Nanobody variants against a lipoprotein-like protein from Synechococcus elongatus

The binder covers a surface where short strands present a tryptophan, a proline and acidic side chains, bordered by loops and a little helix. This surface belongs to a lipoprotein-like protein from Synechococcus elongatus, and the sequence shown may be one domain of it. The binder is a 118-residue nanobody (VHH). All structures and binding effects here are computed, and only experiments could confirm them.

Target sequence: MKQFIFASSAAIALLTPTSALASEVWATVYHSSYHNGRTASGERFNYYGYTAASARYPMGTQLQVSRGGRSVTVRVNDRCNCDLDLAYGAMRDLGGHSNWSGPVRVRVLR

Starting nanobody: EVQLVESGGGLVQPGGSLTLSCAASGSIRRFYSAAWYRQAPGKKRELVAGINNDGTPYYMDSVKGRFTISRDNAKNSVYLQMNSLRAEDTAVYYCAAGFGGYGRKQYWGQGTLVTVSS

Backbone model:
């Protein structure tokens, strides 16, 4: 008589929203030609600053962005059809070059 | 206008393999970068793998060693080879790609369903 093995374990994730939750997203860098252009927030874009465009995170959101043991705080002040498009100042501090793209970890701060 | 079309999804048993393709149509010169995302029912969309303009691949820990991303610039296509599939890989898979050499302009496909089930 064959024994039936029932796999009945379901891990139910607790629904506790926190600002500490992190996501991995594909990040890009603004082209330098956008420097001093207006963003969707109405602010001027500073290529050397610490801001981002996103369709994933609401306008005004502050994000901790991490890559390769480095971390930077950015504020979302623009829109794109993208997860995260960083000002070069932020990407430089993450150890990326102005033409870099790749994964970063994002944690919402507020 | 550029459009991305994913294909290669389907039903497969655990331990099986699938190859996803993402083909660009319209006026296209070359990929800048591309990424695969997936979204399971009731879950947020998550990054799976990506490939940079220099051909460097990146993989999330959940798929590292099982999935391989590649690109064929002559065919304006990106591929995701998925091996050793698990039930947790069940999702709609989306391709996102940038063109034009600047990296800011991104396009998304409509998705292809992968179901891993006994």
């Amino acid at each position: 008589m064959k024994q039936f093995i029932f796999a009945s374990s379901a891990a139910i994730a607790l629904l506790t929203p926190t600002s500490a939750l992190a996501s991995e997203v594909w990040a890009t860098v603004y082209h330098s030609s956008y420097h001093n252009g207006r963003t969707a927030s109405g602010e001027r874009f500073n290529y050397y600053g610490y801001t981002a465009a996103s369709a994933r995170y609401p306008m005004g959101t502050q994000l901790q962005v991490s890559r390769g043991g480095r971390s930077v705080t950015v504020r979302v002040n623009d829109r794109c059809n993208c997860d995260l498009d960083l000002a070069y100042g932020a990407m430089r501090d993450l150890g990326g070059h102005s033409n870099w793209s790749g994964p970063v970890r994002v944690r919402v701060l507020r | 206008e550029v459009q991305l079309v994913e294909s290669g999804g389907g039903l497969v048993q655990p331990g099986g393999s699938l190859t996803l393709s993402c083909a660009a149509s319209g006026s296209i010169r070359r990929f800048y970068s591309a990424a695969w995302y997936r979204q399971a029912p009731g879950k947020k969309r998550e990054l799976v793998a990506g490939i940079n303009n220099d051909g460097t691949p990146y993989y999330m820990d959940s798929v590292k060693g099982r999935f391989t991303i590649s690109r064929d610039n002559a065919k304006n296509s990106v591929y995701l080879q998925m091996n050793s599939l698990r039930a947790e890989d069940t999702a709609v898979y989306y391709c996102a790609a940038g063109f034009g050499g600047y990296g800011r302009k991104q396009y998304w496909g409509q998705g292809t369903l992968v179901t891993v089930s006994s």

Numbering is sequential along each chain and follows no antibody scheme. In the starting model, the binder's Ser33, Ala35, Leu47 and Tyr58 gather around target Trp26. Framework residues Tyr37 and Arg45 engage target Asp83, while Arg104 in CDR3 forms salt bridges with target Asp78 and Asp85. The starting design is the first running best, and each variant is made from, and compared with, the running best at that point.

Variant 1. G98F, in CDR3, increases predicted affinity. Glycine has no lasting contact with the target, whereas the phenylalanine ring rests against target Trp26 and Thr28. Binder Ser33 also gains a hydrogen bond to target Ser101. The ring probably covers strand surface that glycine leaves bare. G98F is carried forward.

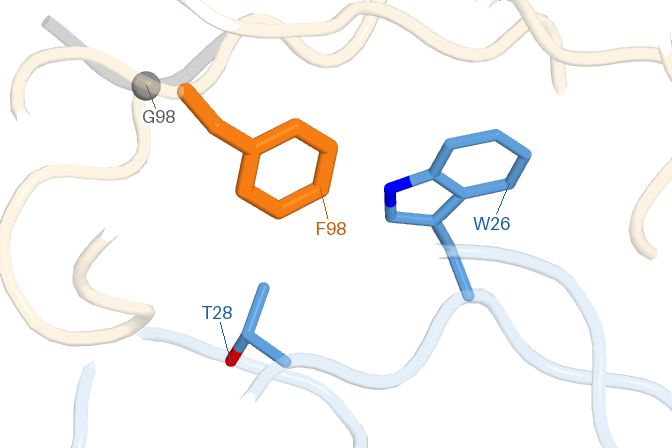
G98F beside target Trp26 and Thr28, with the old residue in gray, the new side chain in orange and target residues in blue. Here and below, any dashes link polar atoms that lie close in one sampled model; the text counts only contacts that most of the models share.

Variant 2. N52L, in CDR2, gives a predicted loss. Asparagine hydrogen-bonds to the backbone and side chain of target Ser101, and leucine trades this for nonpolar contact with target Trp26. Binder Leu47 and Met60 also lose touch with target Pro103. The added packing apparently cannot repay the missing polar contacts, and the running best stays.

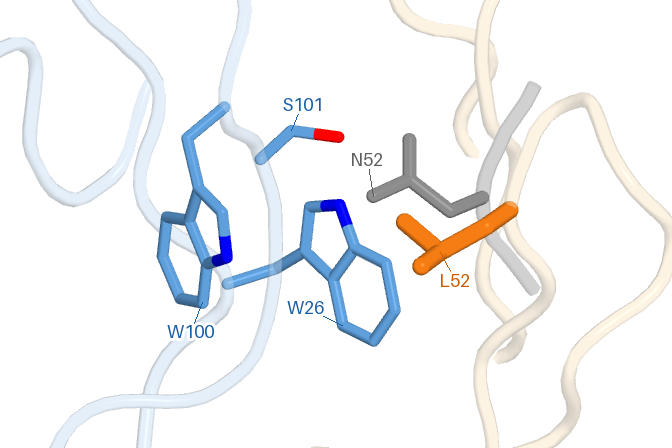
N52L with target Trp26, Trp100 and Ser101.

Variant 3. With G50L, in CDR2, the nanobody is much less likely to bind, by the model. Glycine only grazes target Trp26, and the leucine variant has no reliable placement on the target. A plausible reading is that the absence of a side chain leaves room for the tryptophan. Gly50 stays.

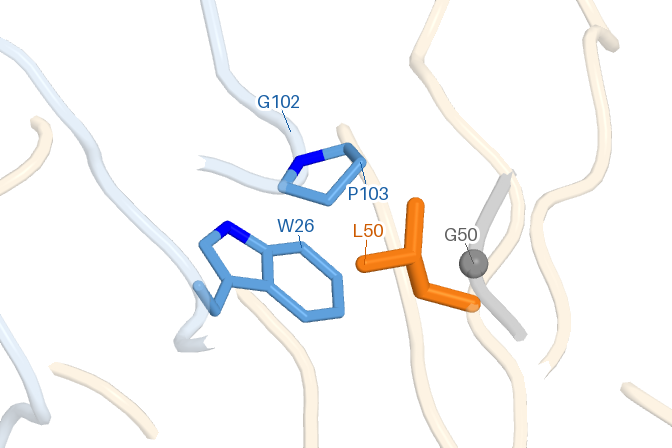
G50L near target Trp26, Gly102 and Pro103.

Variant 4. Y58H, in CDR2, underperforms badly in silico. Tyrosine lies against target Trp26, Trp100 and Pro103 and hydrogen-bonds to Trp100. Histidine keeps Trp26 and Pro103 but no longer reaches Trp100, and binder Leu47 comes away from target Trp26 and Pro103. The smaller, more polar ring seems to loosen this hydrophobic cluster, so tyrosine is retained.

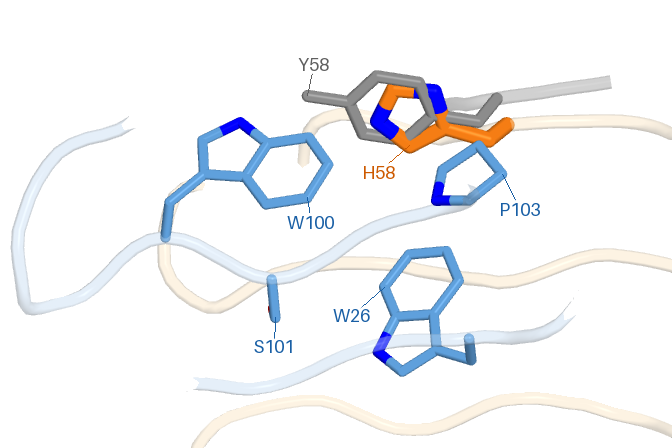
Y58H among target Trp26, Trp100, Ser101 and Pro103.

Variant 5. S33V, in CDR1, sharply decreases predicted affinity. Serine hydrogen-bonds to target Trp26 and Ser101, while valine retains only the packing against Trp26. Nearby, binder Ala35 loses contact with target Trp26, and binder Asn52 and Tyr58 lose hydrogen bonds. Either the missing hydroxyl or the branched bulk could be responsible, and this variant cannot separate them. It is set aside.

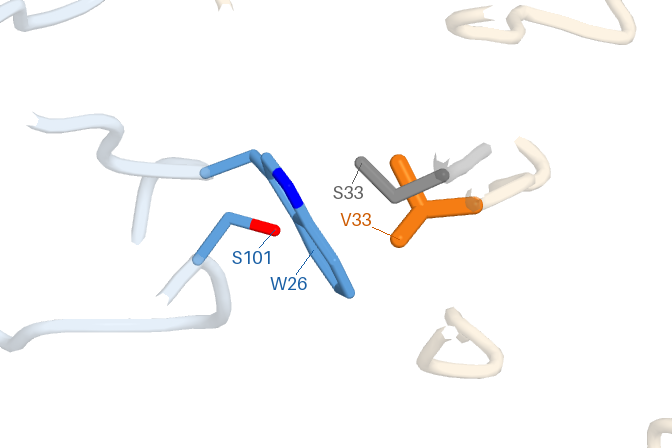
S33V beside target Trp26 and Ser101.

Variant 6. S33I, at the same CDR1 position, brings a large predicted loss. Serine fits closely against target Trp26 and Ser101, but isoleucine yields no trustworthy complex from which to read contacts. The result is consistent with a site too tight for branched side chains. Ser33 remains.

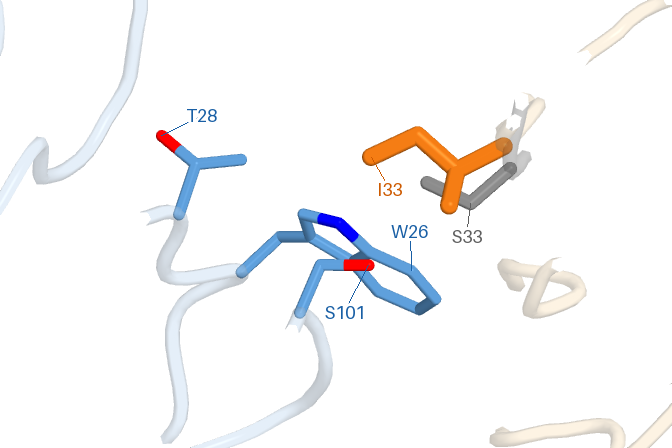
S33I with target Trp26, Thr28 and Ser101.

Variant 7. A34I, in CDR1, makes binding far less likely, by the model. Alanine only brushes target Trp26, and isoleucine has no persistent target contact. Binder Asn52 loses its hydrogen bonding to target Ser101, as does binder Tyr58 to target Trp100. The effect looks indirect, perhaps from extra bulk within the nanobody shifting CDR2. Ala34 is kept.

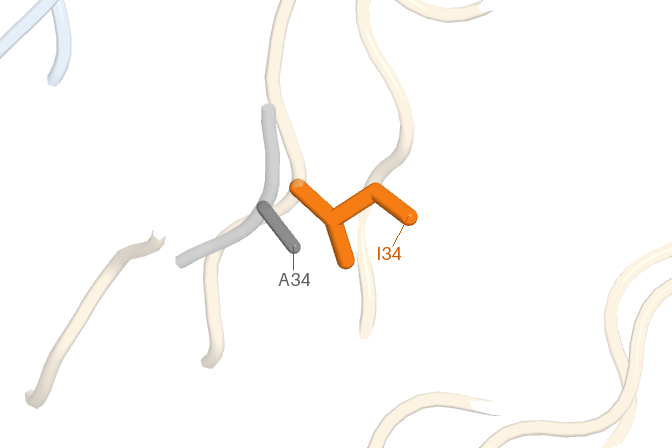
A34I, with no target residue close enough to be drawn.

Variant 8. N52Q, in CDR2, outperforms the running best in silico. Glutamine keeps asparagine's hydrogen bond to the backbone of target Ser101, gives up the one to its side chain, and adds packing against target Trp26 and Gly102. Binder Tyr58 gains contact with target Glu24 and loses its hydrogen bond to target Trp100. The longer amide may offer the packing that leucine did while preserving a polar anchor. N52Q joins G98F in the running best.

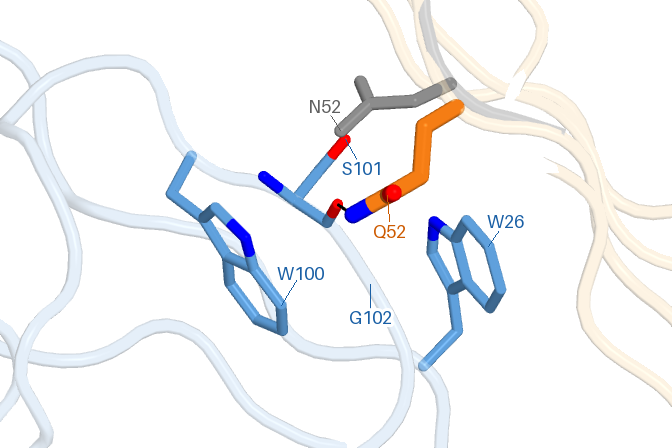
N52Q among target Trp26, Trp100, Ser101 and Gly102.

Variant 9. G50D, in CDR2, causes a steep decrease in predicted affinity. Glycine sits at the edge of contact with target Trp26, and with aspartate no dependable bound arrangement emerges. Burying a charge there could be costly, but neutral leucine also fares badly, so crowding is the simpler inference. The substitution is dropped.

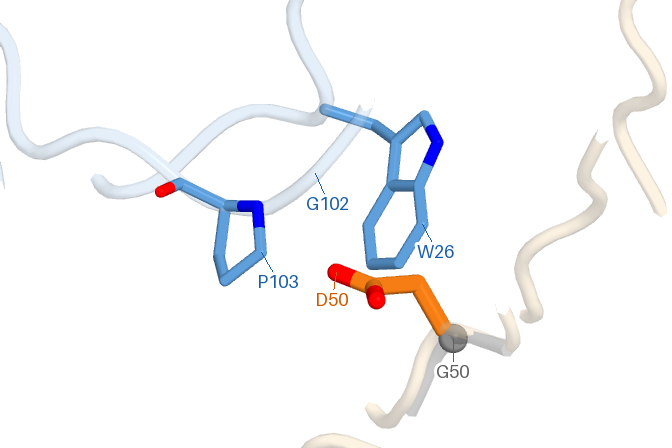
G50D, with the variant laid onto the earlier design's pose, near target Trp26, Gly102 and Pro103.

Variant 10. S33V, now alongside Gln52, again produces a large predicted loss. Valine touches target Trp26 but lacks serine's hydrogen bonds to that residue and to target Ser101. Contacts from binder Tyr32 to target Ser101 and from binder Tyr58 to target Glu24 also disappear. Glutamine at binder position 52 does not appear to make valine acceptable, and serine stays.

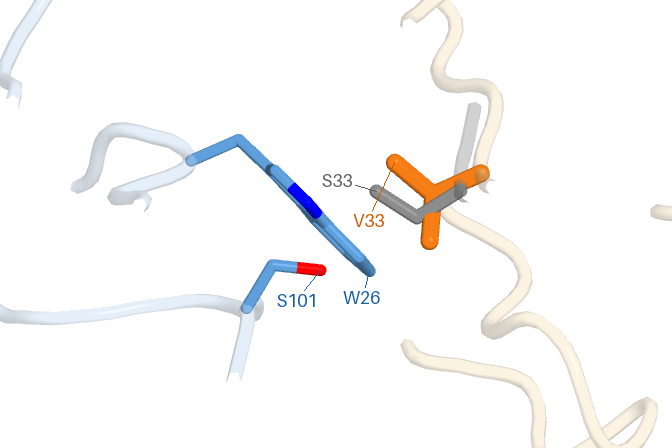
S33V next to target Trp26 and Ser101.

Variant 11. Q52W, in CDR2, underperforms by a wide margin in silico. Glutamine fits against target Trp26 and Gly102 while bonding to the backbone of target Ser101, but the tryptophan variant cannot be placed with confidence. A rigid indole is probably too large here and cannot mimic the amide's hydrogen bonding. Gln52 is retained.

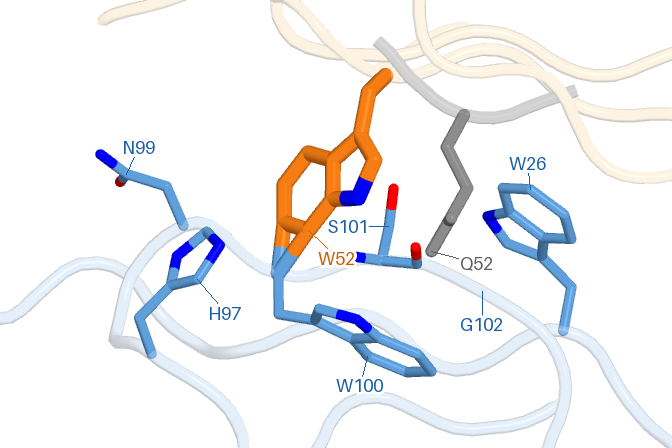
Q52W with target Trp26, His97, Asn99, Trp100, Ser101 and Gly102.

Variant 12. G50N, in CDR2, leaves the nanobody far less likely to bind, by the model. Glycine's faint contact with target Trp26 again gives way to an uncertain complex. Hydrophobic, charged and neutral polar replacements all behave alike, which points to a lack of space. The running best is unchanged.

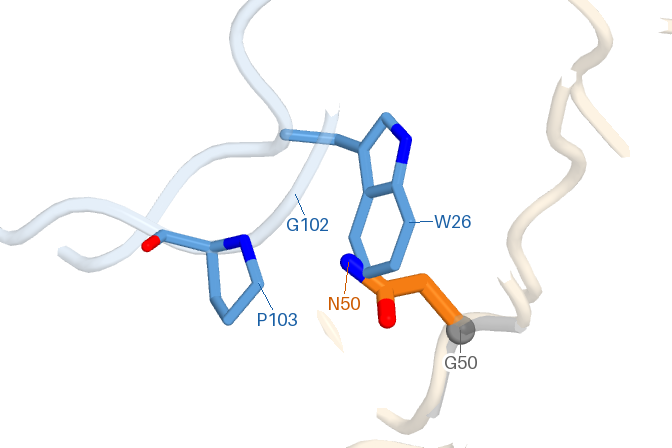
G50N, with the variant laid onto the earlier design's pose, beside target Trp26, Gly102 and Pro103.

Variant 13. Y58L, in CDR2, greatly decreases predicted affinity. In this background, tyrosine contacts target Glu24 and Pro103 and hydrogen-bonds to Glu24. Leucine touches target Trp26 and Pro103 but has no hydroxyl to offer the glutamate. Binder Tyr32 also loses packing against target Asn99 and Ser101. Hydrophobicity alone seems insufficient here, and Tyr58 stays.

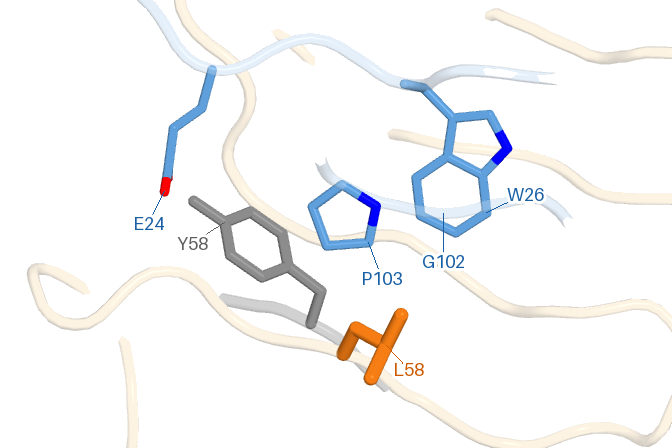
Y58L among target Glu24, Trp26, Gly102 and Pro103.

Variant 14. S33A, in CDR1, leaves predicted affinity about the same. Alanine still sits against target Trp26, although serine's hydrogen bonds to target Trp26 and Ser101 are gone. Set beside valine and isoleucine, this suggests that small size matters more than the hydroxyl. With no clear gain, the running best keeps serine.

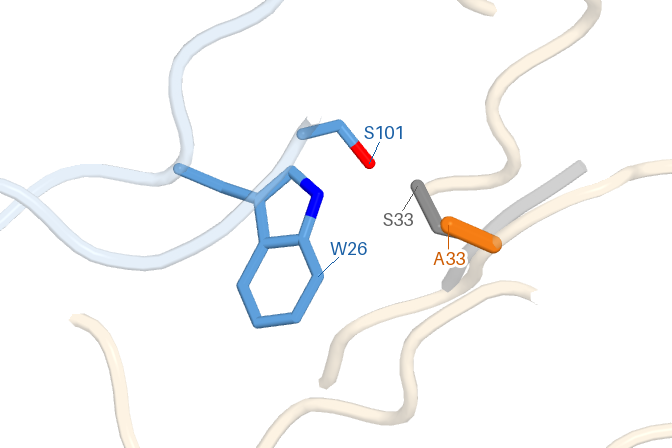
S33A beside target Trp26 and Ser101.

Variant 15. Q106F, in CDR3, yields a predicted gain. Glutamine touches only target Cys82 in the running best, whereas phenylalanine spans target Thr28, Asn81 and Cys82, and its backbone hydrogen-bonds to Asn81. Binder Tyr37 picks up packing against target Trp26 as binder Phe98 loses it. The broad ring probably covers this junction of strand and loop better than a flexible amide. Q106F is carried forward with G98F and N52Q.

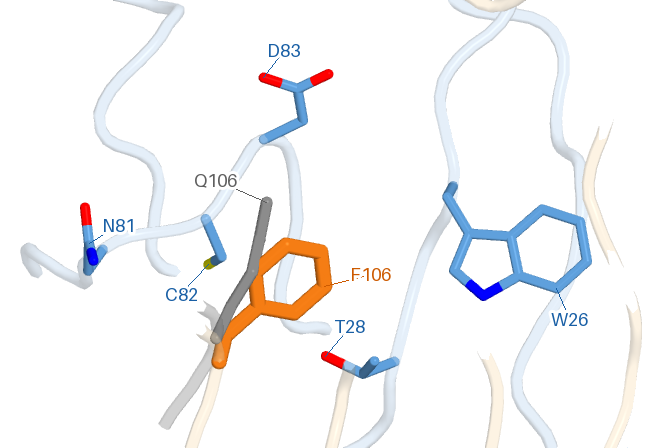
Q106F with target Trp26, Thr28, Asn81, Cys82 and Asp83.

Variant 16. R104Q, in CDR3, performs about level with the running best in silico. Arginine forms salt bridges with target Asp78 and Asp85 and also contacts target Tyr30, Tyr34 and Arg79. Glutamine instead hydrogen-bonds to the backbone of target Val29 and leans on target His31. These contacts may compensate, or the salt bridges may be worth little after the cost of shedding water. Arg104 remains.

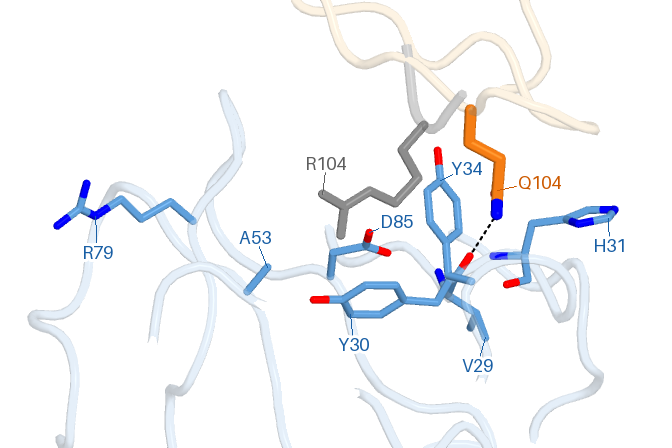
R104Q among target Val29, Tyr30, His31, Tyr34, Ala53, Arg79 and Asp85.

Variant 17. R29F, in CDR1, makes no appreciable difference to predicted affinity. Neither side chain stays in contact with the target. Elsewhere, binder Phe98 regains contact with target Trp26 while binder Ala35 loses it, among other shifts with no evident net effect. The position appears to lie outside the interface, and the substitution is not kept.

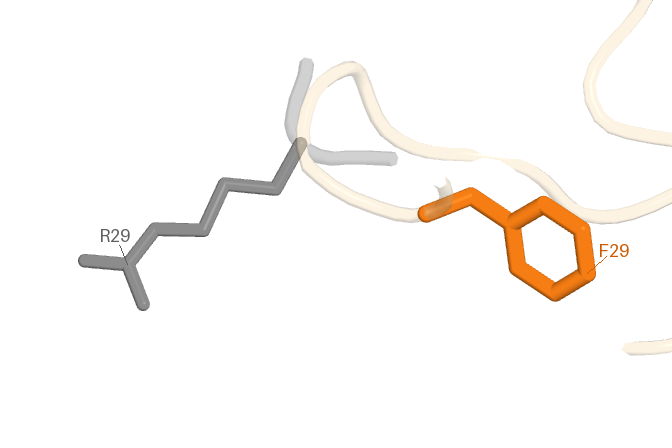
R29F, with the old binder laid onto the new pose and no target residue near enough to be drawn.

Variant 18. Y58L, now alongside Phe106, decreases predicted affinity. Leucine preserves tyrosine's packing against target Trp26 and Pro103 but loses the contact and hydrogen bond with target Glu24. Binder Met60 comes to touch that glutamate, apparently without making up the difference. The loss is milder than in variant 13, so its size seems to depend on the background. Tyrosine is kept.

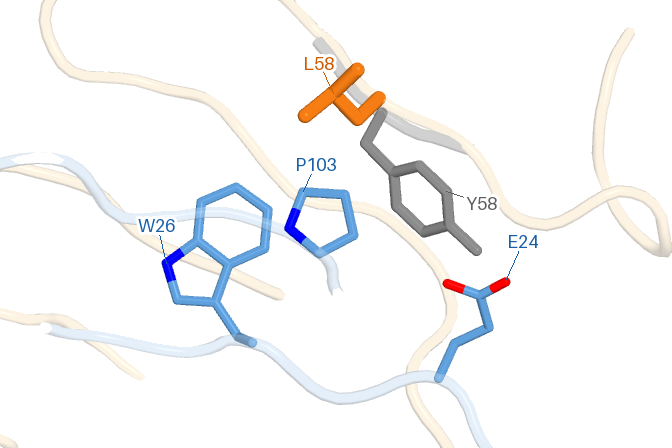
Y58L beside target Glu24, Trp26 and Pro103.

Variant 19. With Y102R, in CDR3, the nanobody is about as likely to bind as before, by the model. Tyrosine rests on the target's helical Ser33, and arginine lies against target His31 instead. Exchanging these light contacts seems to cost little despite the added charge. The running best keeps Tyr102.

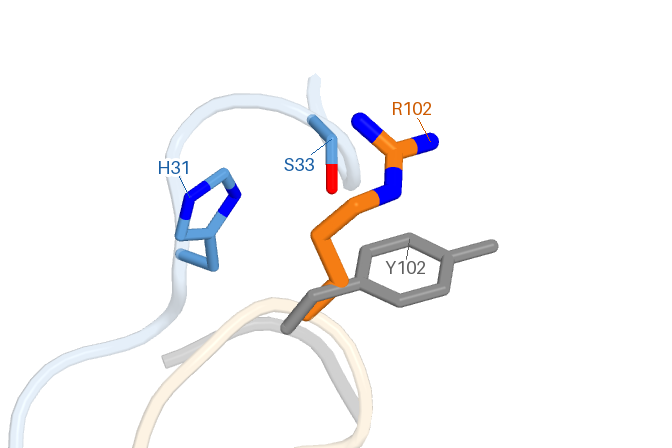
Y102R with target His31 and Ser33.

The best design overall is variant 15, which carries G98F, N52Q and Q106F. It far outperforms the starting design in silico, and its interface is modelled with confidence.

Final nanobody: EVQLVESGGGLVQPGGSLTLSCAASGSIRRFYSAAWYRQAPGKKRELVAGIQNDGTPYYMDSVKGRFTISRDNAKNSVYLQMNSLRAEDTAVYYCAAFFGGYGRKFYWGQGTLVTVSS

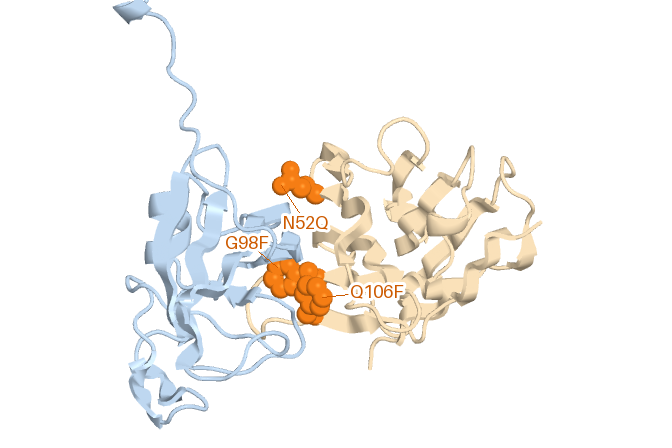
The whole final complex, with the target in pale blue, the binder in pale orange and the side chains that differ from the start as orange spheres.

The predictions favor a binder that surrounds target Trp26 without crowding it. That means glycine at binder position 50, serine or alanine at 33, and alanine over isoleucine at 34. Glutamine is the best option tried at binder position 52, where it combines packing against target Trp26 with a hydrogen bond to the backbone of target Ser101. Tyrosine is preferred at 58, with its ring against target Trp26 and Pro103 and a hydrogen bond to target Glu24. In CDR3, phenylalanines at 98 and 106 are favored, together covering target Thr28, Asn81 and Cys82.

Binder Tyr32, Ala35, Tyr37, Arg45 and Leu47 also form part of the modelled interface, but no variant tests them. Binder positions 29, 102 and 104 each tolerate the one substitution tried, even where salt bridges disappear. What the predictions disfavor is adding a side chain at binder position 50, placing branched bulk at 33 or 34, swapping the amide at 52 for leucine or tryptophan, and shortening Tyr58 to histidine or leucine.